Designing a minibinder against a YciI family protein

A protein surface that mixes hydrophobic and charged groups poses a problem of balance: a partner must cover the nonpolar side chains without stranding the charges away from water. This site on a YciI family protein from Gammaproteobacteria is largely helical, with a phenylalanine and an isoleucine among glutamates and small residues, and arginines nearby. All structures and outcomes here come from a computational model, and none is a laboratory measurement.

The target sequence: MQLYIISLKYKVSLARVEEVFSAHIAYTERLHAEGKVIISGRREPRTGGVLVAANCTSEEIKEIVANDPYHINNIADFEIIDFIPTRLWDKRLNDFSV

The starting binder, 63 residues long: MSEEEKRRELERILRELEAAKDLSPREVRRFARRFVALGFKPGKDPVARRVSRLLAEAGRKYF

Co-folded model of the target and the binder:
Amino acid sequence: MQLYIISLKYKVSLARVEEVFSAHIAYTERLHAEGKVIISGRREPRTGGVLVAANCTSEEIKEIVANDPYHINNIADFEIIDFIPTRLWDKRLNDFSV
Amino acid sequence: MSEEEKRRELERILRELEAAKDLSPREVRRFARRFVALGFKPGKDPVARRVSRLLAEAGRKYF
Repeated sequence: MQLYIISLKYKVSLARVEEVFSAHIAYTERLHAEGKVIISGRREPRTGGVLVAANCTSEEIKEIVANDPYHINNIADFEIIDFIPTRLWDKRLNDFSV
Repeated sequence: MSEEEKRRELERILRELEAAKDLSPREVRRFARRFVALGFKPGKDPVARRVSRLLAEAGRKYF
């Protein structure tokens, strides 16, 4: 199974991020419901977010980024890291297929 | 939904958010879906801007 880490970093003021927040949350909720986003979180410190995507081709990942309201509205820069998980070292993670 | 109905729903969301305390992540997502479906733009509508800020604040500890 191939996974994708989608890293985003805000490049605008927090006020601008807040204007797009609801659209981004609704978008990622749809991706979760479609089984395409399995983990989401915020960066620490609060400079952006991270999504973990599954069940997607590389073309679909590019579309996911392109359609993210944070990309469309120039809120954040995006980086994609694809990987194949070869070991799951915590038994709480054993519910995911490898 | 008519523009008048959309405006009433936006005002309803604002009142609910102003009265709310300690929204759960599920509640934040539910409000976000309701709000986004109306199509108002926070950059152009002061009430939509306030709703967007309240939702972002309520979701800050989760998202």

The binder meets the target mainly through its second and third helices and its C-terminal tail. Each step alters the parent, the best design so far, and is judged against it.

The first step is Phe63→Asn, at the binder's C-terminus. The phenylalanine lies against target Phe21 and Ile25, and its backbone hydrogen-bonds to target Arg46. By the model, the variant is less likely to bind, and it is set aside. No reliable arrangement of the complex emerges, but a small polar amide is presumably a poor cover for two hydrophobic side chains.

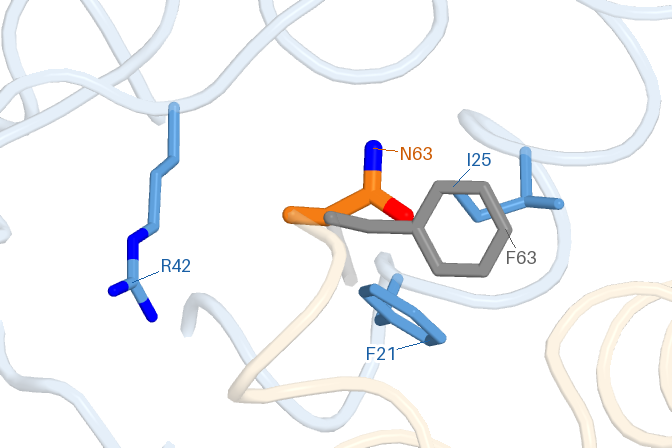
Phe63→Asn near target Phe21, Ile25 and Arg42, with the old side chain in gray, the new one in orange and target residues in blue. Here and below, any dashes link polar atoms that lie close in one sampled model; the discussion ignores those that don't recur across predictions.

Arg29→Ile, in the second helix, replaces a residue that rests on target Ile25 and forms a salt bridge with target Glu29. The model finds this design far more likely to bind, and it becomes the parent. Isoleucine lies against Glu29, while the binder loses the salt bridges from both position 29 and Arg33, along with Ala32's contact with Ile25. These losses do not explain the gain, though a compact side chain may settle here more easily than a long, flexible one.

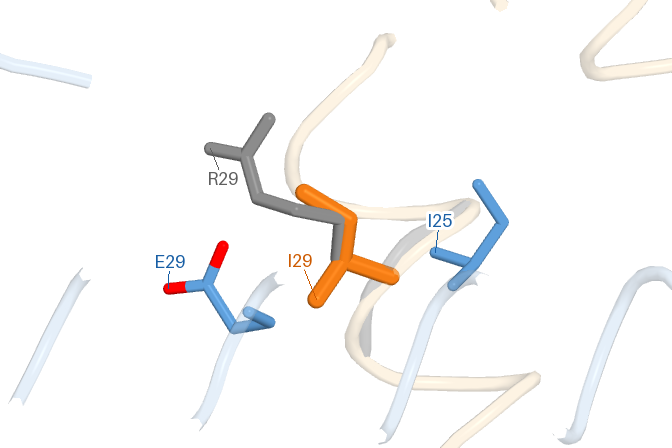
Arg29→Ile beside target Ile25 and Glu29.

The next step pairs Ile29→Val with Ser52→Ala. The isoleucine touches target Glu29, and the serine, in the third helix, touches target Glu19. Binding becomes more likely in the model, and both substitutions are carried forward. Each new residue keeps its predecessor's partner, so the contacts offer no explanation. Alanine's preference for helices may help, but neither change can be credited alone.

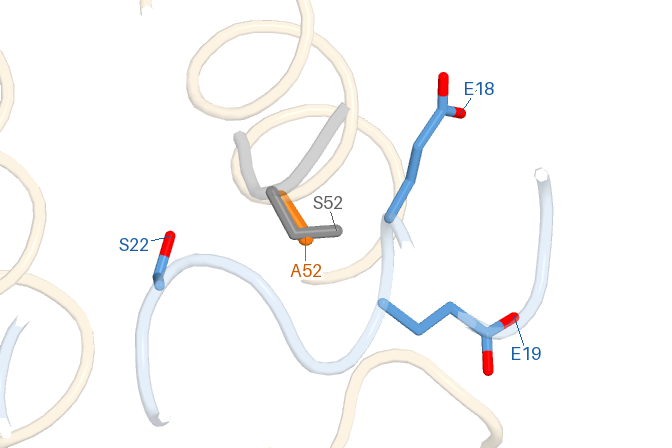
Ser52→Ala near target Glu18, Glu19 and Ser22.

Arg33→Tyr and Arg60→Leu come together. Arg33, in the second helix, only grazes target Ala26, Glu29 and Arg30; Arg60, in the third, makes a backbone hydrogen bond to target Arg46 while sitting near its like charge. The pair is predicted to be less likely to bind and is dropped. Tyrosine now rests on Ala26 and Glu29 and leucine on Phe21, but the hydrogen bond is gone and binder Glu57 comes close to target Glu18. Removing two positive charges may be costly on this acidic surface, although the individual effects are unknown.

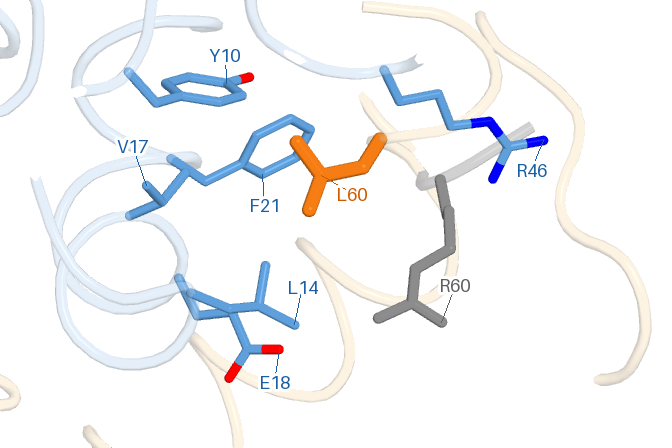
Arg60→Leu among target Tyr10, Leu14, Val17, Glu18, Phe21 and Arg46.

Val28→Ile and Ala56→Val enlarge residues in the second and third helices. Both original side chains touch target Phe21, and Ala56 also meets Glu18. The model rates this variant less likely to bind, so the parent stays. Val56 keeps the alanine's partners, whereas Ile28 leaves Phe21 and merely brushes Ile25. Extra bulk at either position may disturb the fit around the ring.

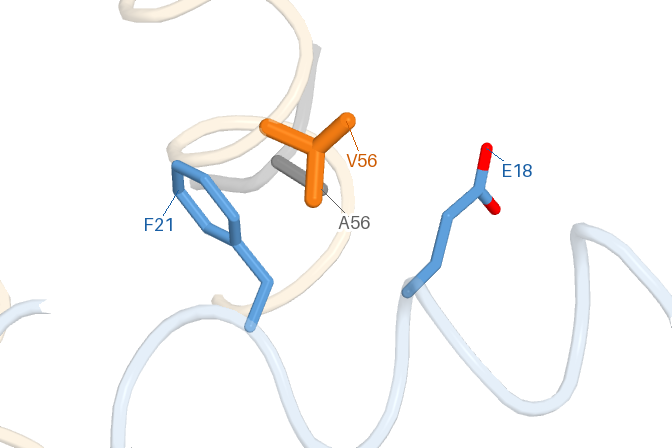
Ala56→Val beside target Glu18 and Phe21.

Ala32→Tyr is then combined with Tyr62→Phe. The alanine, in the second helix, sits against target Ser22, and the tyrosine, in the tail, has only a glancing contact with target Arg42. This combination is far less likely to bind, by the model, and is discarded. The complex cannot be placed with confidence. A ring may not fit where a methyl group sat, but the lost hydroxyl at position 62 could also matter.

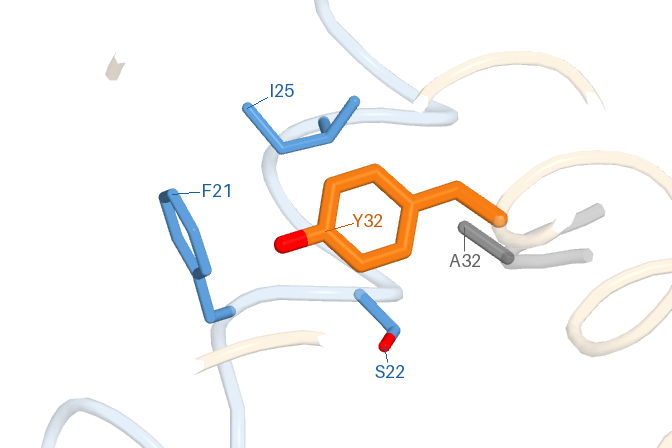
Ala32→Tyr near target Phe21, Ser22 and Ile25.

Ala32→Gln alters the same neighbor of target Ser22 by itself. Predicted binding is much less likely, and alanine is retained. Glutamine reaches both Ser22 and Ile25, but binder Val28 loses its hold on Phe21. The longer side chain probably props the helices apart, gaining a local contact at its neighbor's expense.

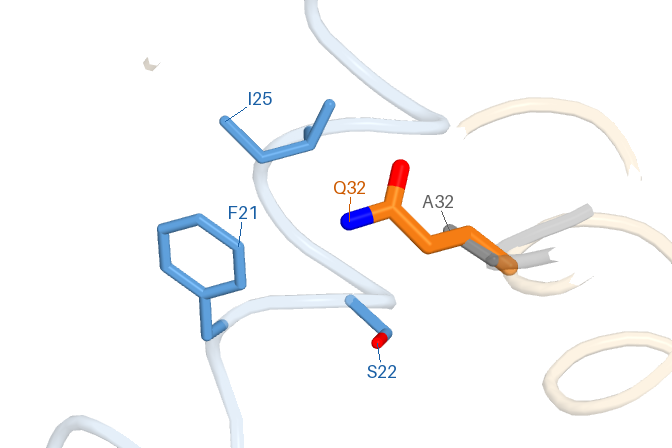
Ala32→Gln near target Phe21, Ser22 and Ile25.

One turn along that helix, Val36→Ala trims a residue that presses on target Ser22 and Ala23. The model judges the design more likely to bind, and it takes over as parent. Alanine only skims Ser22, Ala23 and Ala26, but the surroundings adjust: binder Arg33 meets Ala26, and in the binder's loop Pro42 moves from Glu19 to Val20 while Gly43 gains a backbone hydrogen bond to Glu19. Removing bulk seems to let the loop seat more closely.

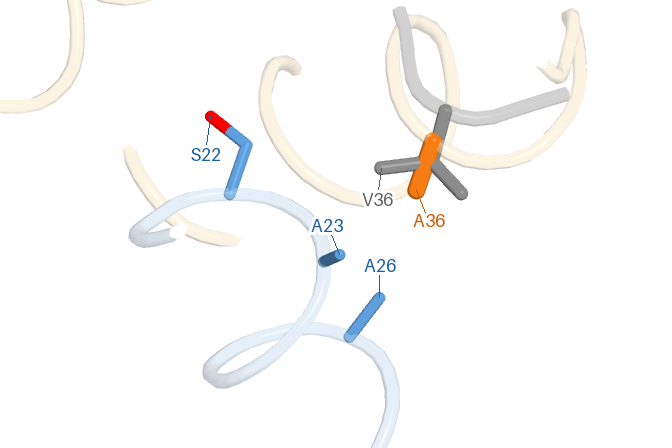
Val36→Ala facing target Ser22, Ala23 and Ala26.

Leu55→Arg changes a third-helix residue in light contact with target Phe21 and Ser22. The result, which is not kept, is far less likely to bind in the model. No dependable complex is predicted. Arginine would plausibly bring a long, charged group into a sheltered spot beside the ring, with no partner to compensate it.

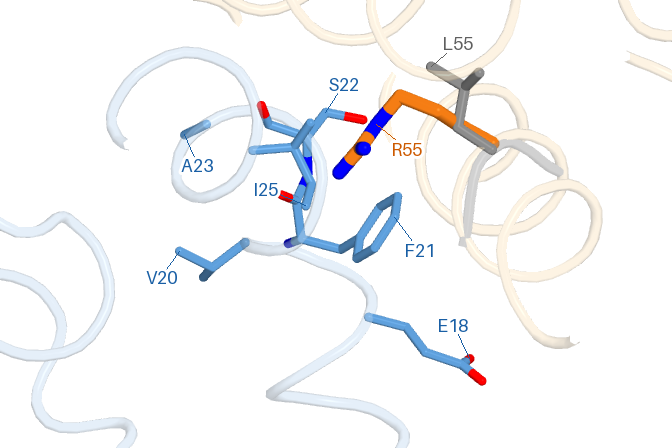
Leu55→Arg, overlaid on the parent's pose, near target Glu18, Val20, Phe21, Ser22, Ala23 and Ile25.

Arg53→Phe, in the same helix, replaces a side chain that just reaches target Glu18. The computed likelihood of binding falls sharply, and the arginine stays. Phenylalanine has equally little contact with Glu18. Elsewhere, binder Pro42 slips from Val20 back to Glu19, Gly43 loses its hydrogen bond, and Arg60 gains a backbone hydrogen bond to target Arg42. A positive charge may be useful near the glutamates even without close contact.

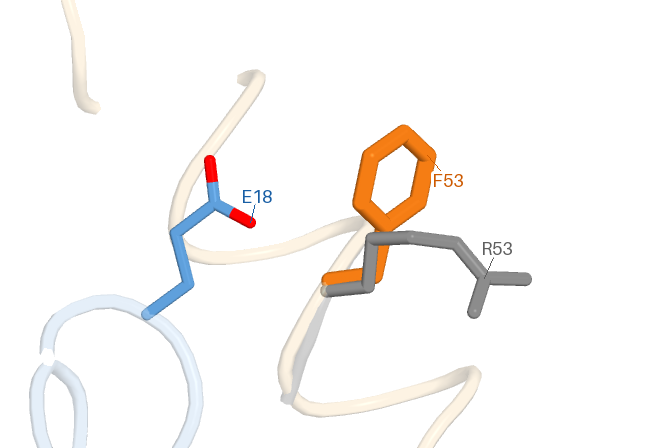
Arg53→Phe near target Glu18.

Ala36→His revisits the position that lightly touches target Ser22, Ala23 and Ala26. By the model, binding is much less likely, so the substitution is dropped. Histidine lies against Ala23 and Ala26, but Pro42 returns to Glu19 and the Gly43 hydrogen bond disappears. The loop thus sits as it did with valine here, which suggests that its better seating requires a very small residue at 36.

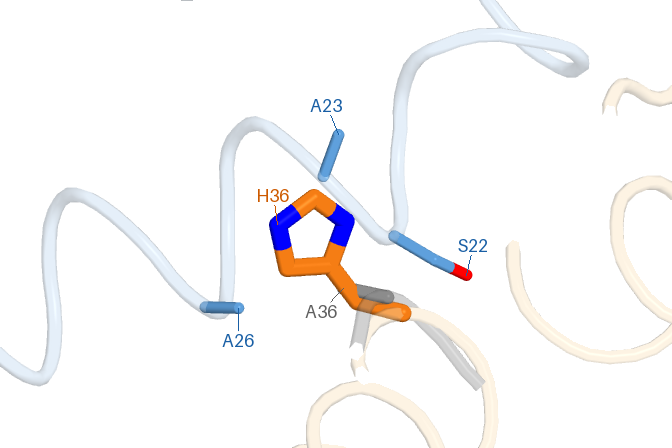
Ala36→His facing target Ser22, Ala23 and Ala26.

Tyr62→Pro and Phe63→Tyr alter the tail, where Tyr62 grazes target Arg42, and Phe63 covers Phe21 and Ile25 and bonds through its backbone to Arg46. The model makes this variant far less likely to bind, and the parent stands. Its placement on the target is uncertain. Proline may distort the backbone, or the added hydroxyl may suit the hydrophobic patch poorly; this step cannot distinguish the two.

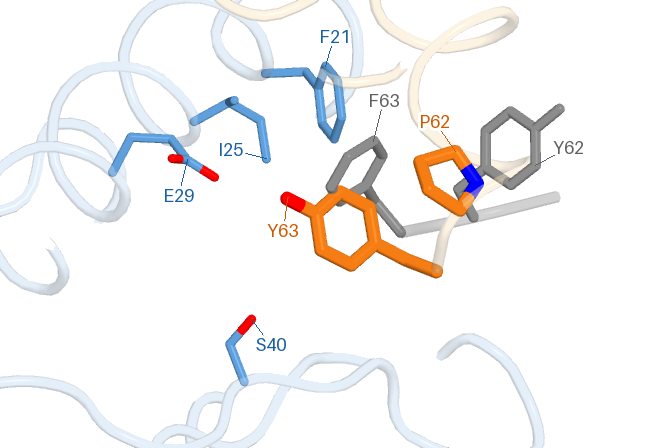
Tyr62→Pro and Phe63→Tyr near target Phe21, Ile25, Glu29 and Ser40.

Ala32→Arg acts on a methyl group that in this parent touches both target Ser22 and Ile25. The variant is much less likely to bind, according to the model, and is set aside. It yields no trustworthy complex. Taken with glutamine, and less directly with tyrosine, this points to a lack of room at position 32.

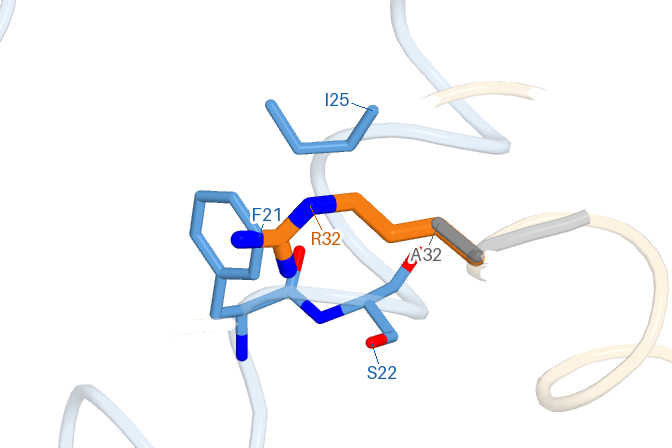
Ala32→Arg, overlaid on the parent's pose, near target Phe21, Ser22 and Ile25.

Ala52→Asn puts an amide where alanine rests on target Glu19. Binding is predicted to be far less likely, and alanine remains. Asparagine keeps that contact and hydrogen-bonds to Ser22 and the backbone of Glu19. However, binder Gly43 and Arg49 lose their contacts with Glu19, and Arg60's backbone bond shifts from Arg46 to Arg42. The new hydrogen bonds apparently do not repay this displacement.

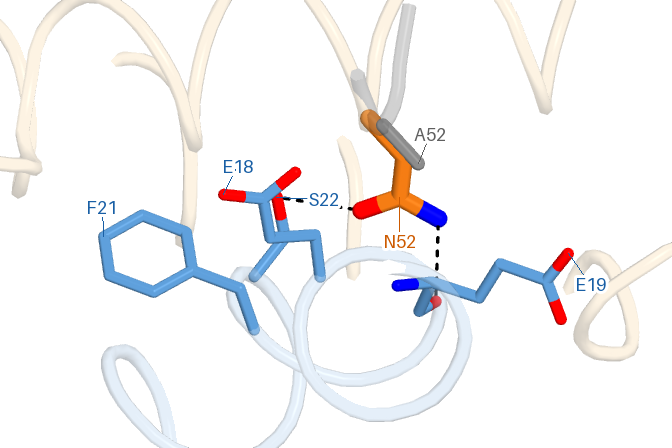
Ala52→Asn among target Glu18, Glu19, Phe21 and Ser22.

Ala52→Val offers target Glu19 a branched, nonpolar neighbor in place of the same alanine. This design is also much less likely to bind in the model and is not kept. Valine still touches Glu19, and the binder gains contacts from Val29 to Ile25, Arg33 to Glu29 and Arg60 to Arg42. Yet Gly43 and Arg49 again let go of Glu19, and Pro42 leaves Val20. Since polar and nonpolar replacements disrupt the same region, size is the likely cause.

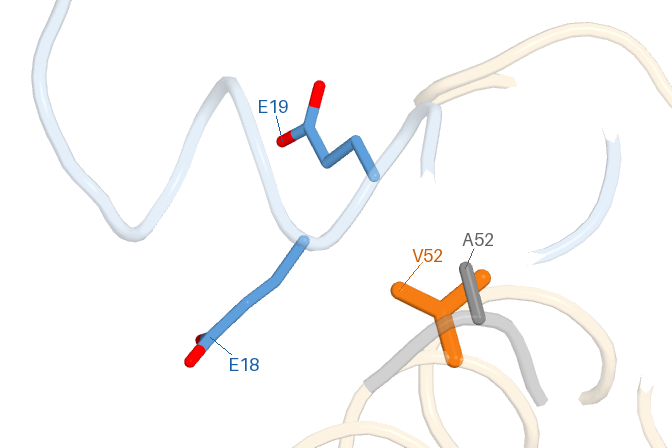
Ala52→Val beside target Glu18 and Glu19.

Leu55→Ile rearranges the side chain that sits loosely by target Phe21 and Ser22. The model finds the design more likely to bind, and the substitution is adopted. Isoleucine makes firm contact with Phe21. Branching nearer the backbone probably presents nonpolar surface to the ring better than leucine does, without the charge that arginine brings.

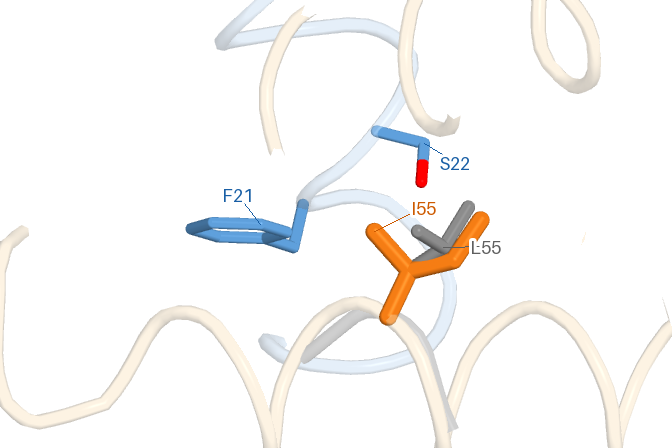
Leu55→Ile beside target Phe21 and Ser22.

This is the best design of the series. It differs from the start by Arg29→Val, Val36→Ala, Ser52→Ala and Leu55→Ile, has a confidently modelled interface, and is predicted to be far more likely to bind.

The final sequence: MSEEEKRRELERILRELEAAKDLSPREVVRFARRFAALGFKPGKDPVARRVARLIAEAGRKYF

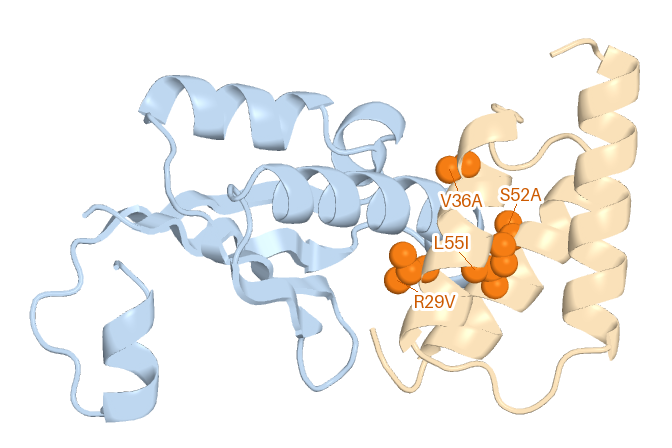
The whole final complex, with the target in pale blue, the binder in pale orange and side chains that differ from the start as orange spheres.

The predictions favor a binder that surrounds target Phe21 with closely fitted nonpolar side chains: Val28, Ile55, Ala56 and Phe63, the last also covering Ile25. A compact hydrophobic residue at binder position 29, against target Ile25 and Glu29, is preferred to arginine despite the salt bridge it gives up.

Where the binder crosses target Glu19, Ser22 and Ala23, the model favors alanine at positions 32, 36 and 52. These small residues appear to leave room for Phe35 to meet Ser22, Pro42 to meet Val20 and the Gly43 backbone to bond to Glu19. Along the acidic edge, the favored design keeps its arginines, with Arg49 paired to Glu19, Arg53 near Glu18, and Arg60 paired to Glu18 while its backbone, like that of Phe63, bonds to Arg46. The predictions argue against bulk at the three alanines, a charge at 55, a small polar residue at 63 and an aromatic ring in place of Arg53, and they suggest caution with any new contact that displaces existing ones.